Scientist: The surface this nanobody covers is a helical stretch and its neighbouring loops on mitochondrial UPF0551 protein C8orf38 from Lygus hesperus.

The target sequence, possibly a single domain, is: MILLRNFHLVPSRTCRSFSARSSPSPADYCINLVKQYDYENFLCTLLLPGNLRRAAFCIRAFNIEVSLIGDKITEENIGLMRYKWWNEALGGIYNEKSALKHPVVLELNKVIKEHKLLKRQFTRLITARSNSIPKTGFKTMTDMEAYAEESTSPVYYLILQAAGTNVLNVPTYL

The starting nanobody is: EVQLVESGGGLVQAGGSLRLSCVASGIDLDENITAWYRQPPGNERDWVATIWKKRTKYADSVKGRFTVSRDNAKNTLYLQMNSLEPEDTATYYCWDDFFDIWGQGTLVTVSS

Computed backbone of the complex, before any changes:
Amino acid sequence: MILLRNFHLVPSRTCRSFSARSSPSPADYCINLVKQYDYENFLCTLLLPGNLRRAAFCIRAFNIEVSLIGDKITEENIGLMRYKWWNEALGGIYNEKSALKHPVVLELNKVIKEHKLLKRQFTRLITARSNSIPKTGFKTMTDMEAYAEESTSPVYYLILQAAGTNVLNVPTYL
Amino acid sequence: EVQLVESGGGLVQAGGSLRLSCVASGIDLDENITAWYRQPPGNERDWVATIWKKRTKYADSVKGRFTVSRDNAKNTLYLQMNSLEPEDTATYYCWDDFFDIWGQGTLVTVSS
Repeated sequence: MILLRNFHLVPSRTCRSFSARSSPSPADYCINLVKQYDYENFLCTLLLPGNLRRAAFCIRAFNIEVSLIGDKITEENIGLMRYKWWNEALGGIYNEKSALKHPVVLELNKVIKEHKLLKRQFTRLITARSNSIPKTGFKTMTDMEAYAEESTSPVYYLILQAAGTNVLNVPTYL
Repeated sequence: EVQLVESGGGLVQAGGSLRLSCVASGIDLDENITAWYRQPPGNERDWVATIWKKRTKYADSVKGRFTVSRDNAKNTLYLQMNSLEPEDTATYYCWDDFFDIWGQGTLVTVSS
């Protein structure tokens, strides 16, 4: 179950209890996010070879950050601005002008450049959620299938691209 | 350290105006989504306004009366509150989306 942010009124969890010496690197932040919110894929990702494993954790951490926006049904007033924020964060990375300090953005900047990952796949993940289709129900089975495809397949395309497979020439690849 | 500190609350008569400030340290307000919330006495915390760069959004109850703004040089978020009503009485909080942190709050009391 994904429930990252609790917007309860007086926050009961505002302080991180990290020691000053143990602040996580961007890579460790991504690993911890996947471990916390997608434990099955955390275990599967540990099985990947070193360089691919780092890229996979980063890609999955991004997907988690975006998916958690959609799980906050009661905060639609902020959710649309969060989707725009992620789109602009990606734009900054691909235009080589990123100055953002968000750990996932910092890690994406390295991973995207190392593996030449396609911006389109990250954009698909954002767009799938920003349409808010799950909250209103799907009109047809085809609409539900399209949402499932757009919310999951780009993660696998990006991981395969990081492994050296050219996903531009293989539109469905698992 | 990342810290948000609100100020500018106080007692004001209905119809009056008040300007709240939120000074940030350890974060860049222009880079993050930030917001004002308020907690009326005995009630849950309510969203008031959100700002990121030049984008703003307001709760229906405050549209046209409140304005959120930012001074990047001072790393300070503002909430200009006009035409105050007794129902605006609350503790006002500044919030940062990325760190999920809150200020300590500043009390606004609107008397009739």

How should I read the results?

Colleague: The structures and every effect on binding come from computation, not experiment. Each step modifies the template, meaning the best design so far. Residues are numbered sequentially along each chain, not by an antibody scheme.

Scientist: The first step makes T50N and K53R in CDR2. T50 rests against target M81, and K53 forms a salt bridge with target E88. What happens?

Colleague: The modelled interaction gets stronger, and this becomes the template. In a shifted pose, N50 reaches target I78 as well as M81, R53 keeps the bridge, and framework Y37 and W47 gain target I78 and E75, respectively. Broader packing may explain it, though neither substitution is isolated.

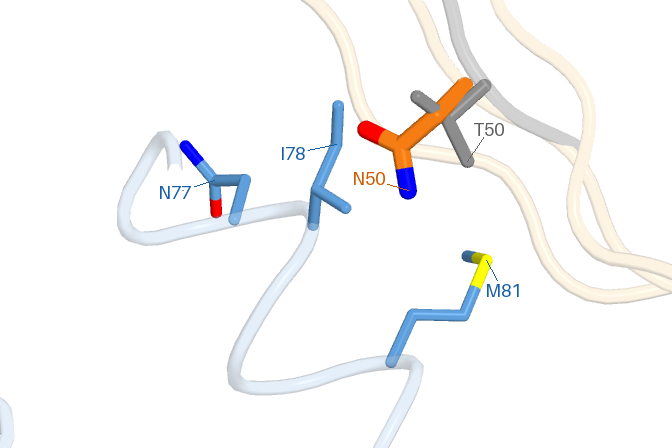
T50N beside target N77, I78 and M81, with the old side chain gray, the new one orange and target residues blue. Here and below, any dashes link polar atoms that lie close in one sampled model; a bond that most other predictions lack is treated as absent in the text.

Scientist: What about T56L with K57L? T56 only grazes target M81, while K57 lies against N77.

Colleague: The pair is predicted to impair binding greatly. L56 has no stable partner, yet L57 keeps N77 and adds M81, so the contacts don't explain the loss.

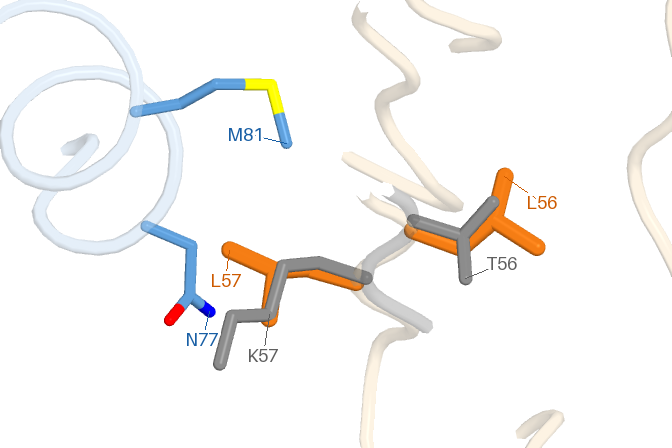
T56L and K57L near target N77 and M81.

Scientist: And K57E alone, reversing the charge beside target N77?

Colleague: That is predicted to be neutral, so the template keeps K57. Glutamate still meets N77, suggesting that the sign of the charge matters little here.

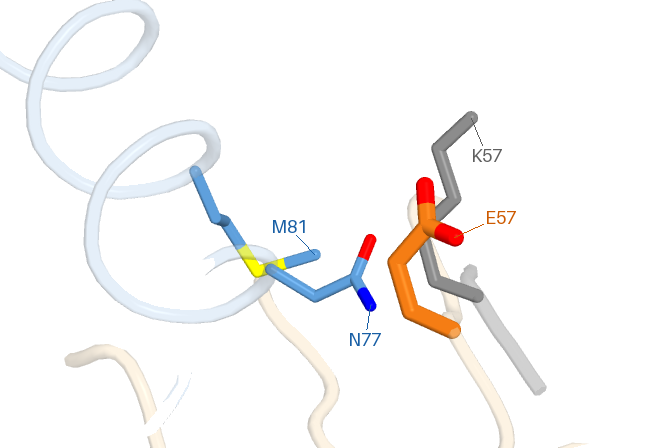
K57E with target N77 and M81.

Scientist: In CDR1, I33 nestles against target M81, R82 and W85. What does I33T do?

Colleague: By the model, it is far less likely to bind, and no reliable pose emerges. A smaller, polar side chain probably suits this largely nonpolar patch poorly.

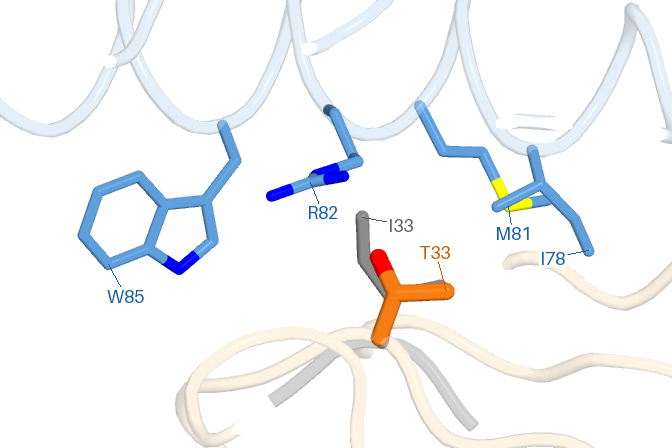
I33T among target I78, M81, R82 and W85.

Scientist: Next come R55F and, in CDR3, D97N. R55 lies along target K84 and pairs with E88, while D97 makes a salt bridge with target R82.

Colleague: Predicted binding is about unchanged, and the template stays. Both bridges go: F55 has no lasting contact, and N97 just brushes R82 and W85. The pose shifts, bringing binder W52, W95 and F98 against target K84, R82 and W85, respectively, which may compensate.

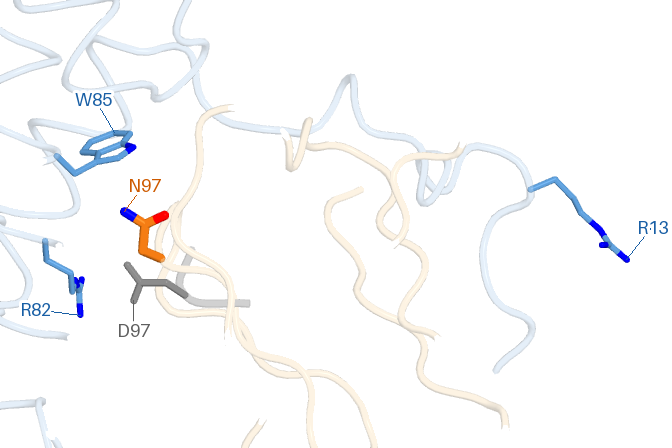
D97N with target R13, R82 and W85.

Scientist: How about N50G with F99N? N50 sits against target I78 and M81, and F99 in CDR3 skims target T14 and S17.

Colleague: The modelled interaction holds about level, and neither is kept. G50 hardly reaches I78 and M81, and N99 finds no regular partner. The asparagine at 50 seems dispensable, at least in this combination.

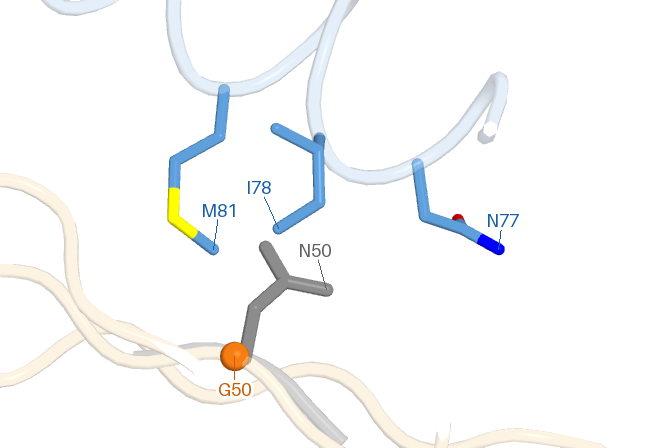
N50G beside target N77, I78 and M81.

Scientist: R55Y replaces the arginine that contacts target K84 and bridges to E88. What is the result?

Colleague: It is predicted to bind more tightly and becomes the template. Y55 lies against both residues and hydrogen-bonds to E88, although binder R53 loses its own bridge to E88. A ring with a polar group may suit these long, charged side chains, since phenylalanine, in its earlier pairing, fails to settle there.

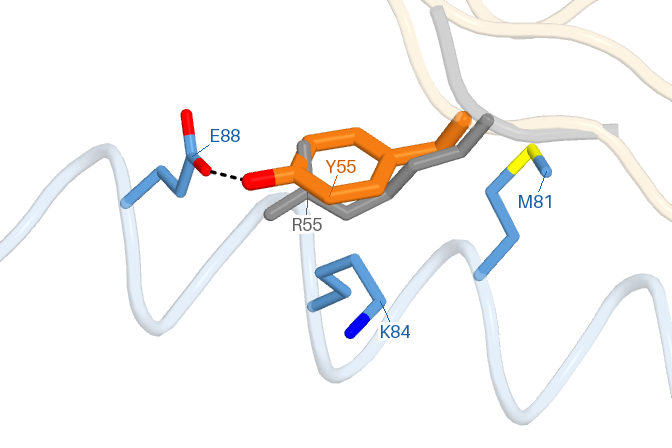
R55Y with target M81, K84 and E88.

Scientist: Now E31D with I33P, both in CDR1. E31 touches target L100 and K101, hydrogen-bonds to the K101 backbone, and bonds through its own backbone to W85. I33 covers target M81, R82 and W85.

Colleague: This variant is predicted to bind more weakly. As the pose shifts, D31 keeps W85 and L100 but loses K101, and P33 loses R82. Shorter reach at either position could be responsible.

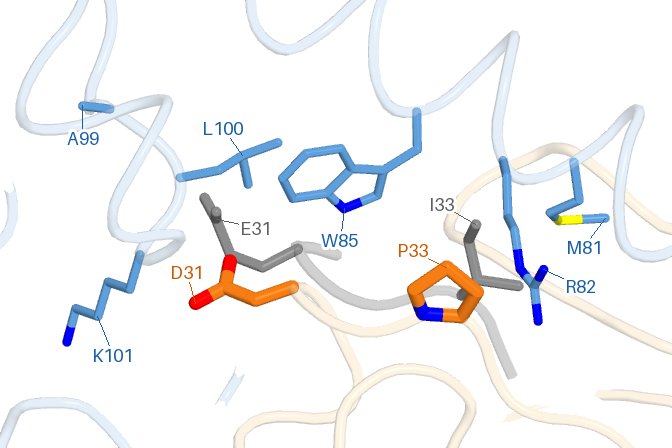
E31D and I33P near target M81, R82, W85, L100 and K101.

Scientist: What if I33G removes the side chain facing target M81, R82 and W85?

Colleague: The modelled interaction gets much weaker. G33 retains only a glancing contact with M81, the pose moves, and binder E31 loses target K101. Isoleucine probably both fills this space and helps position CDR1.

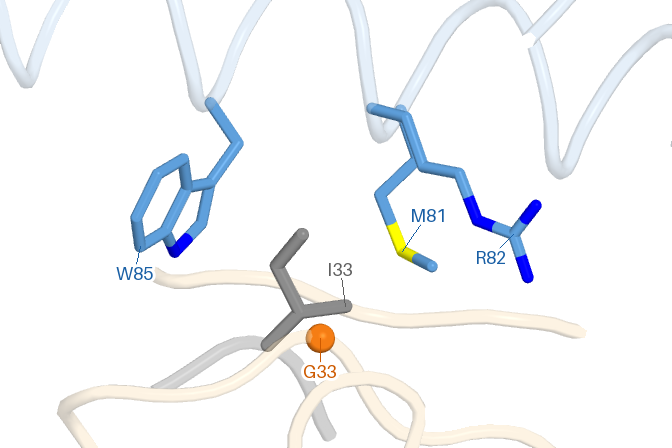
I33G facing target M81, R82 and W85.

Scientist: Take W52L with F99K. In CDR2, W52 spans target M81, W85, E88 and L100, while F99 now leans on target R16.

Colleague: Together they are predicted to be strongly deleterious. L52 meets M81, K84 and W85 but misses E88 and L100, and K99 has no settled contact. The shifted pose also separates binder E31 from target K101. Losing the broad indole ring is a plausible cause, but F99K may contribute.

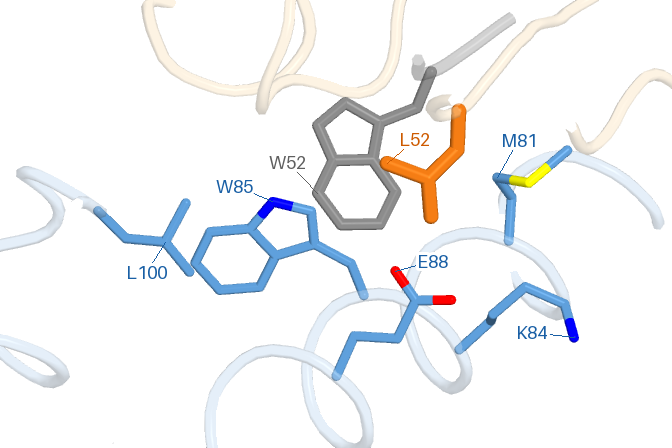
W52L among target M81, K84, W85, E88 and L100.

Scientist: And Y55W with F98K? Y55 rests on target K84 and E88, hydrogen-bonding to the latter, and F98 in CDR3 touches target H102.

Colleague: This step is predicted to improve binding, so both substitutions enter the template. The pose shifts, and W55 covers K84 and E88 without the hydrogen bond, while K98 has no consistent partner. The larger ring may pack better, though the credit can't be assigned to either change alone.

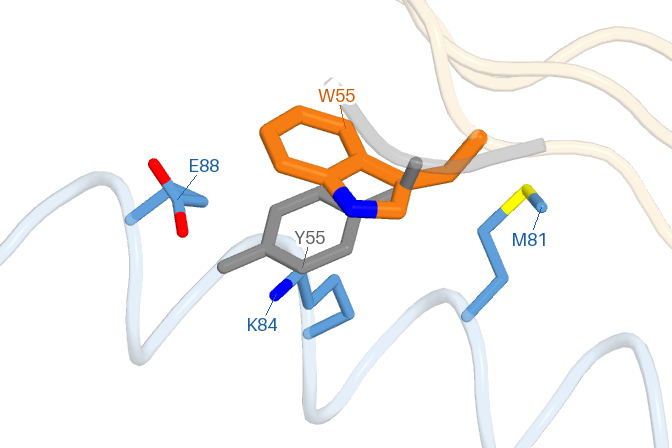
Y55W beside target M81, K84 and E88.

Scientist: Next are E31K and R53L. E31 now hydrogen-bonds to the backbones of target K101 and H102, besides contacting W85 and L100. R53 merely brushes L100.

Colleague: Binding becomes far less likely, by the model. K31 only skims target W85, A99 and L100, and L53 makes no lasting contact. Lysine can't accept hydrogen bonds from backbone amides as glutamate can, which may release that loop, although R53L could share the blame.

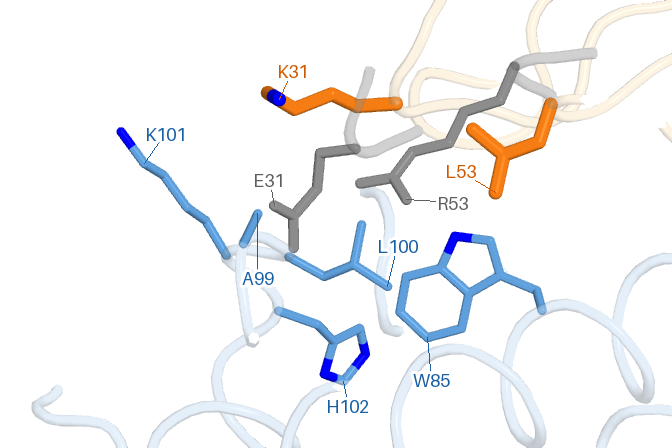
E31K and R53L near target W85, A99, L100, K101 and H102.

Scientist: What about I33L with R53H? I33 still sits on target M81, R82 and W85, with R53 at the edge of L100.

Colleague: They are predicted to impair binding severely, leaving no dependable pose to inspect. Leucine matches isoleucine in size, so branching may matter at 33, but the histidine's effect isn't separated out.

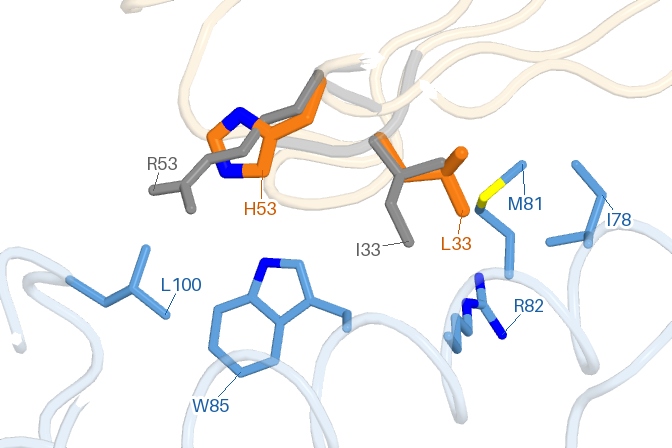
I33L and R53H with target I78, M81, R82, W85 and L100.

Scientist: And I33W alone, at that same patch of target M81, R82 and W85?

Colleague: It is predicted to bind far more weakly, and the nanobody can't be placed with any certainty. Tryptophan is probably too bulky. Taken with the other replacements, this suggests a site closely fitted to isoleucine.

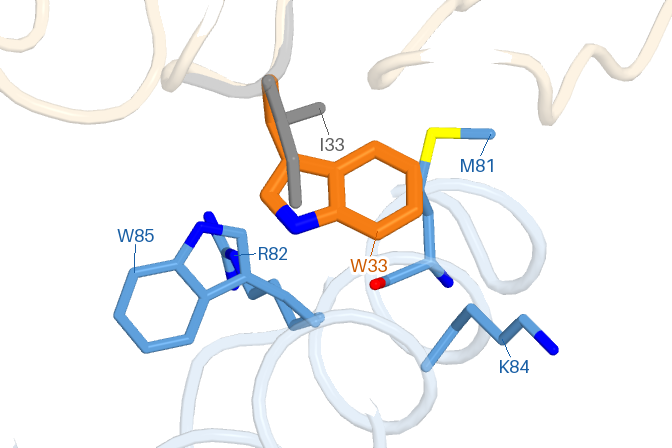
I33W laid onto the earlier design's pose, with target M81, R82, K84 and W85.

Scientist: Consider W55Q with D100N. W55 lies across target K84 and E88, while D100 in CDR3 has no stable contact in this template.

Colleague: The modelled interaction weakens sharply. Q55 touches and hydrogen-bonds to K84 but loses E88, and N100 stays unengaged. A hydrogen bond may be a poor exchange for the ring's broad surface, though the lost charge at 100 could also count.

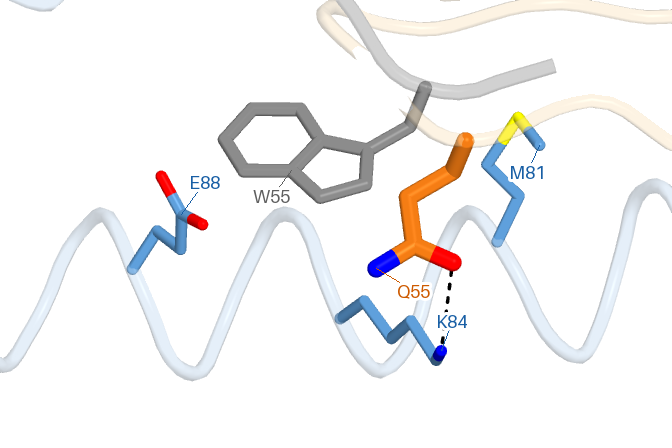
W55Q near target M81, K84 and E88.

Scientist: I51 in CDR2 makes only slight contact with target M81. How does I51P fare?

Colleague: It is predicted to be highly deleterious. P51 has no persistent contact, binder N50 loses a hydrogen bond to the target N77 backbone, and W52 loses target L100, despite gains at R53 and W55. Proline restricts the backbone and lacks an amide hydrogen, so it probably distorts the strand that positions its neighbours.

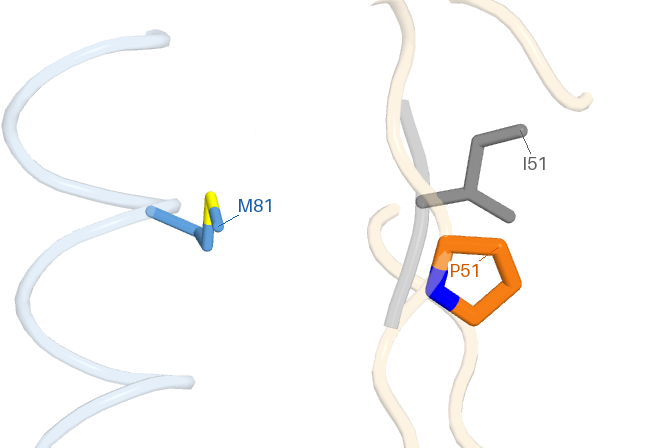
I51P beside target M81.

Scientist: What of D97G with F99L? D97 forms a salt bridge with target R82, and F99 currently has no regular partner.

Colleague: This design is less likely to bind, by the model. G97 makes a backbone hydrogen bond to R82 in place of the bridge, L99 remains unengaged, and binder E31 loses its hold on target L100, K101 and H102. The lost charge pairing or a looser CDR3 may contribute, but the earlier step containing D97N suggests the bridge isn't always essential.

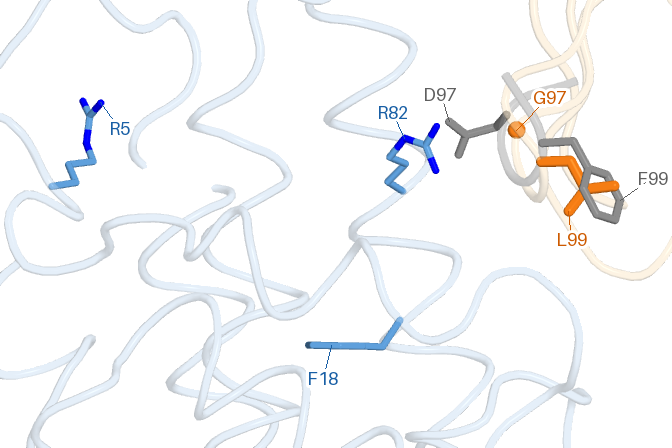
D97G and F99L with target R5, F18 and R82.

Scientist: W95 in CDR3 presses against target I78. What does W95I do?

Colleague: The modelled interaction gets weaker, so W95 stays. I95 makes no sustained contact and the pose shifts, probably because the smaller side chain can't reach I78.

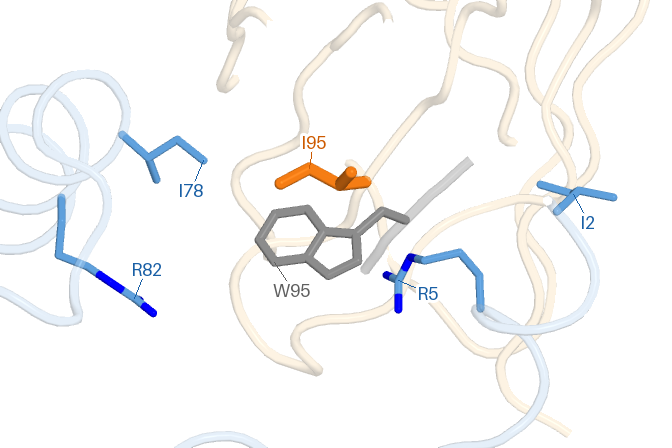
W95I near target I2, R5, I78 and R82.

Scientist: Which design comes out best overall?

Colleague: The template carrying T50N, K53R, R55W and F98K. It is predicted to bind far more tightly than the starting nanobody, and its interface is modelled with confidence.

Its sequence is: EVQLVESGGGLVQAGGSLRLSCVASGIDLDENITAWYRQPPGNERDWVANIWRKWTKYADSVKGRFTVSRDNAKNTLYLQMNSLEPEDTATYYCWDDKFDIWGQGTLVTVSS

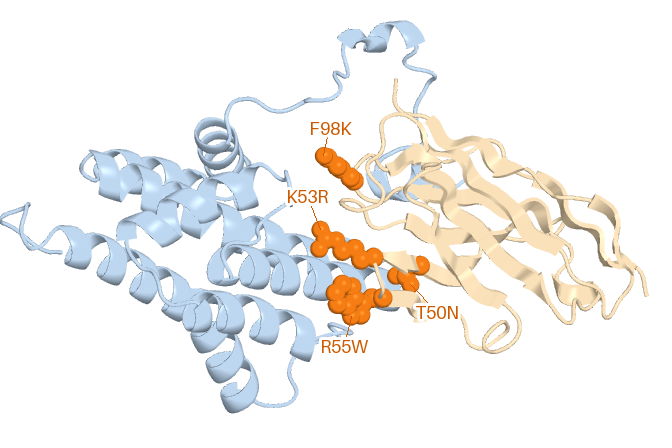
The whole final complex, with the target pale blue, the binder pale orange and side chains that differ from the start as orange spheres.

Scientist: So what does this target want from a binder?

Colleague: The predictions favor closely fitted nonpolar side chains over target I78, M81 and W85. That means isoleucine at binder position 33, a broad tryptophan at 52, and W47 and W95 against I78. At 55 they favor a large ring with a polar group, tryptophan or tyrosine, lying across target K84 and E88.

Around that core, they favor glutamate at binder position 31 to reach the backbone of target K101 and H102. Binder D97 pairs with target R82 and N50 bonds to the target N77 backbone, though both appear more negotiable, and position 57 accepts either charge.

They argue against resizing or reshaping I33, putting proline at 51, or shrinking W95. With less certainty, because the substitutions come in pairs, they also disfavor shortening E31 or reversing its charge, leucine at 52, glutamine at 55, leucines at 56 and 57, and glycine at 97.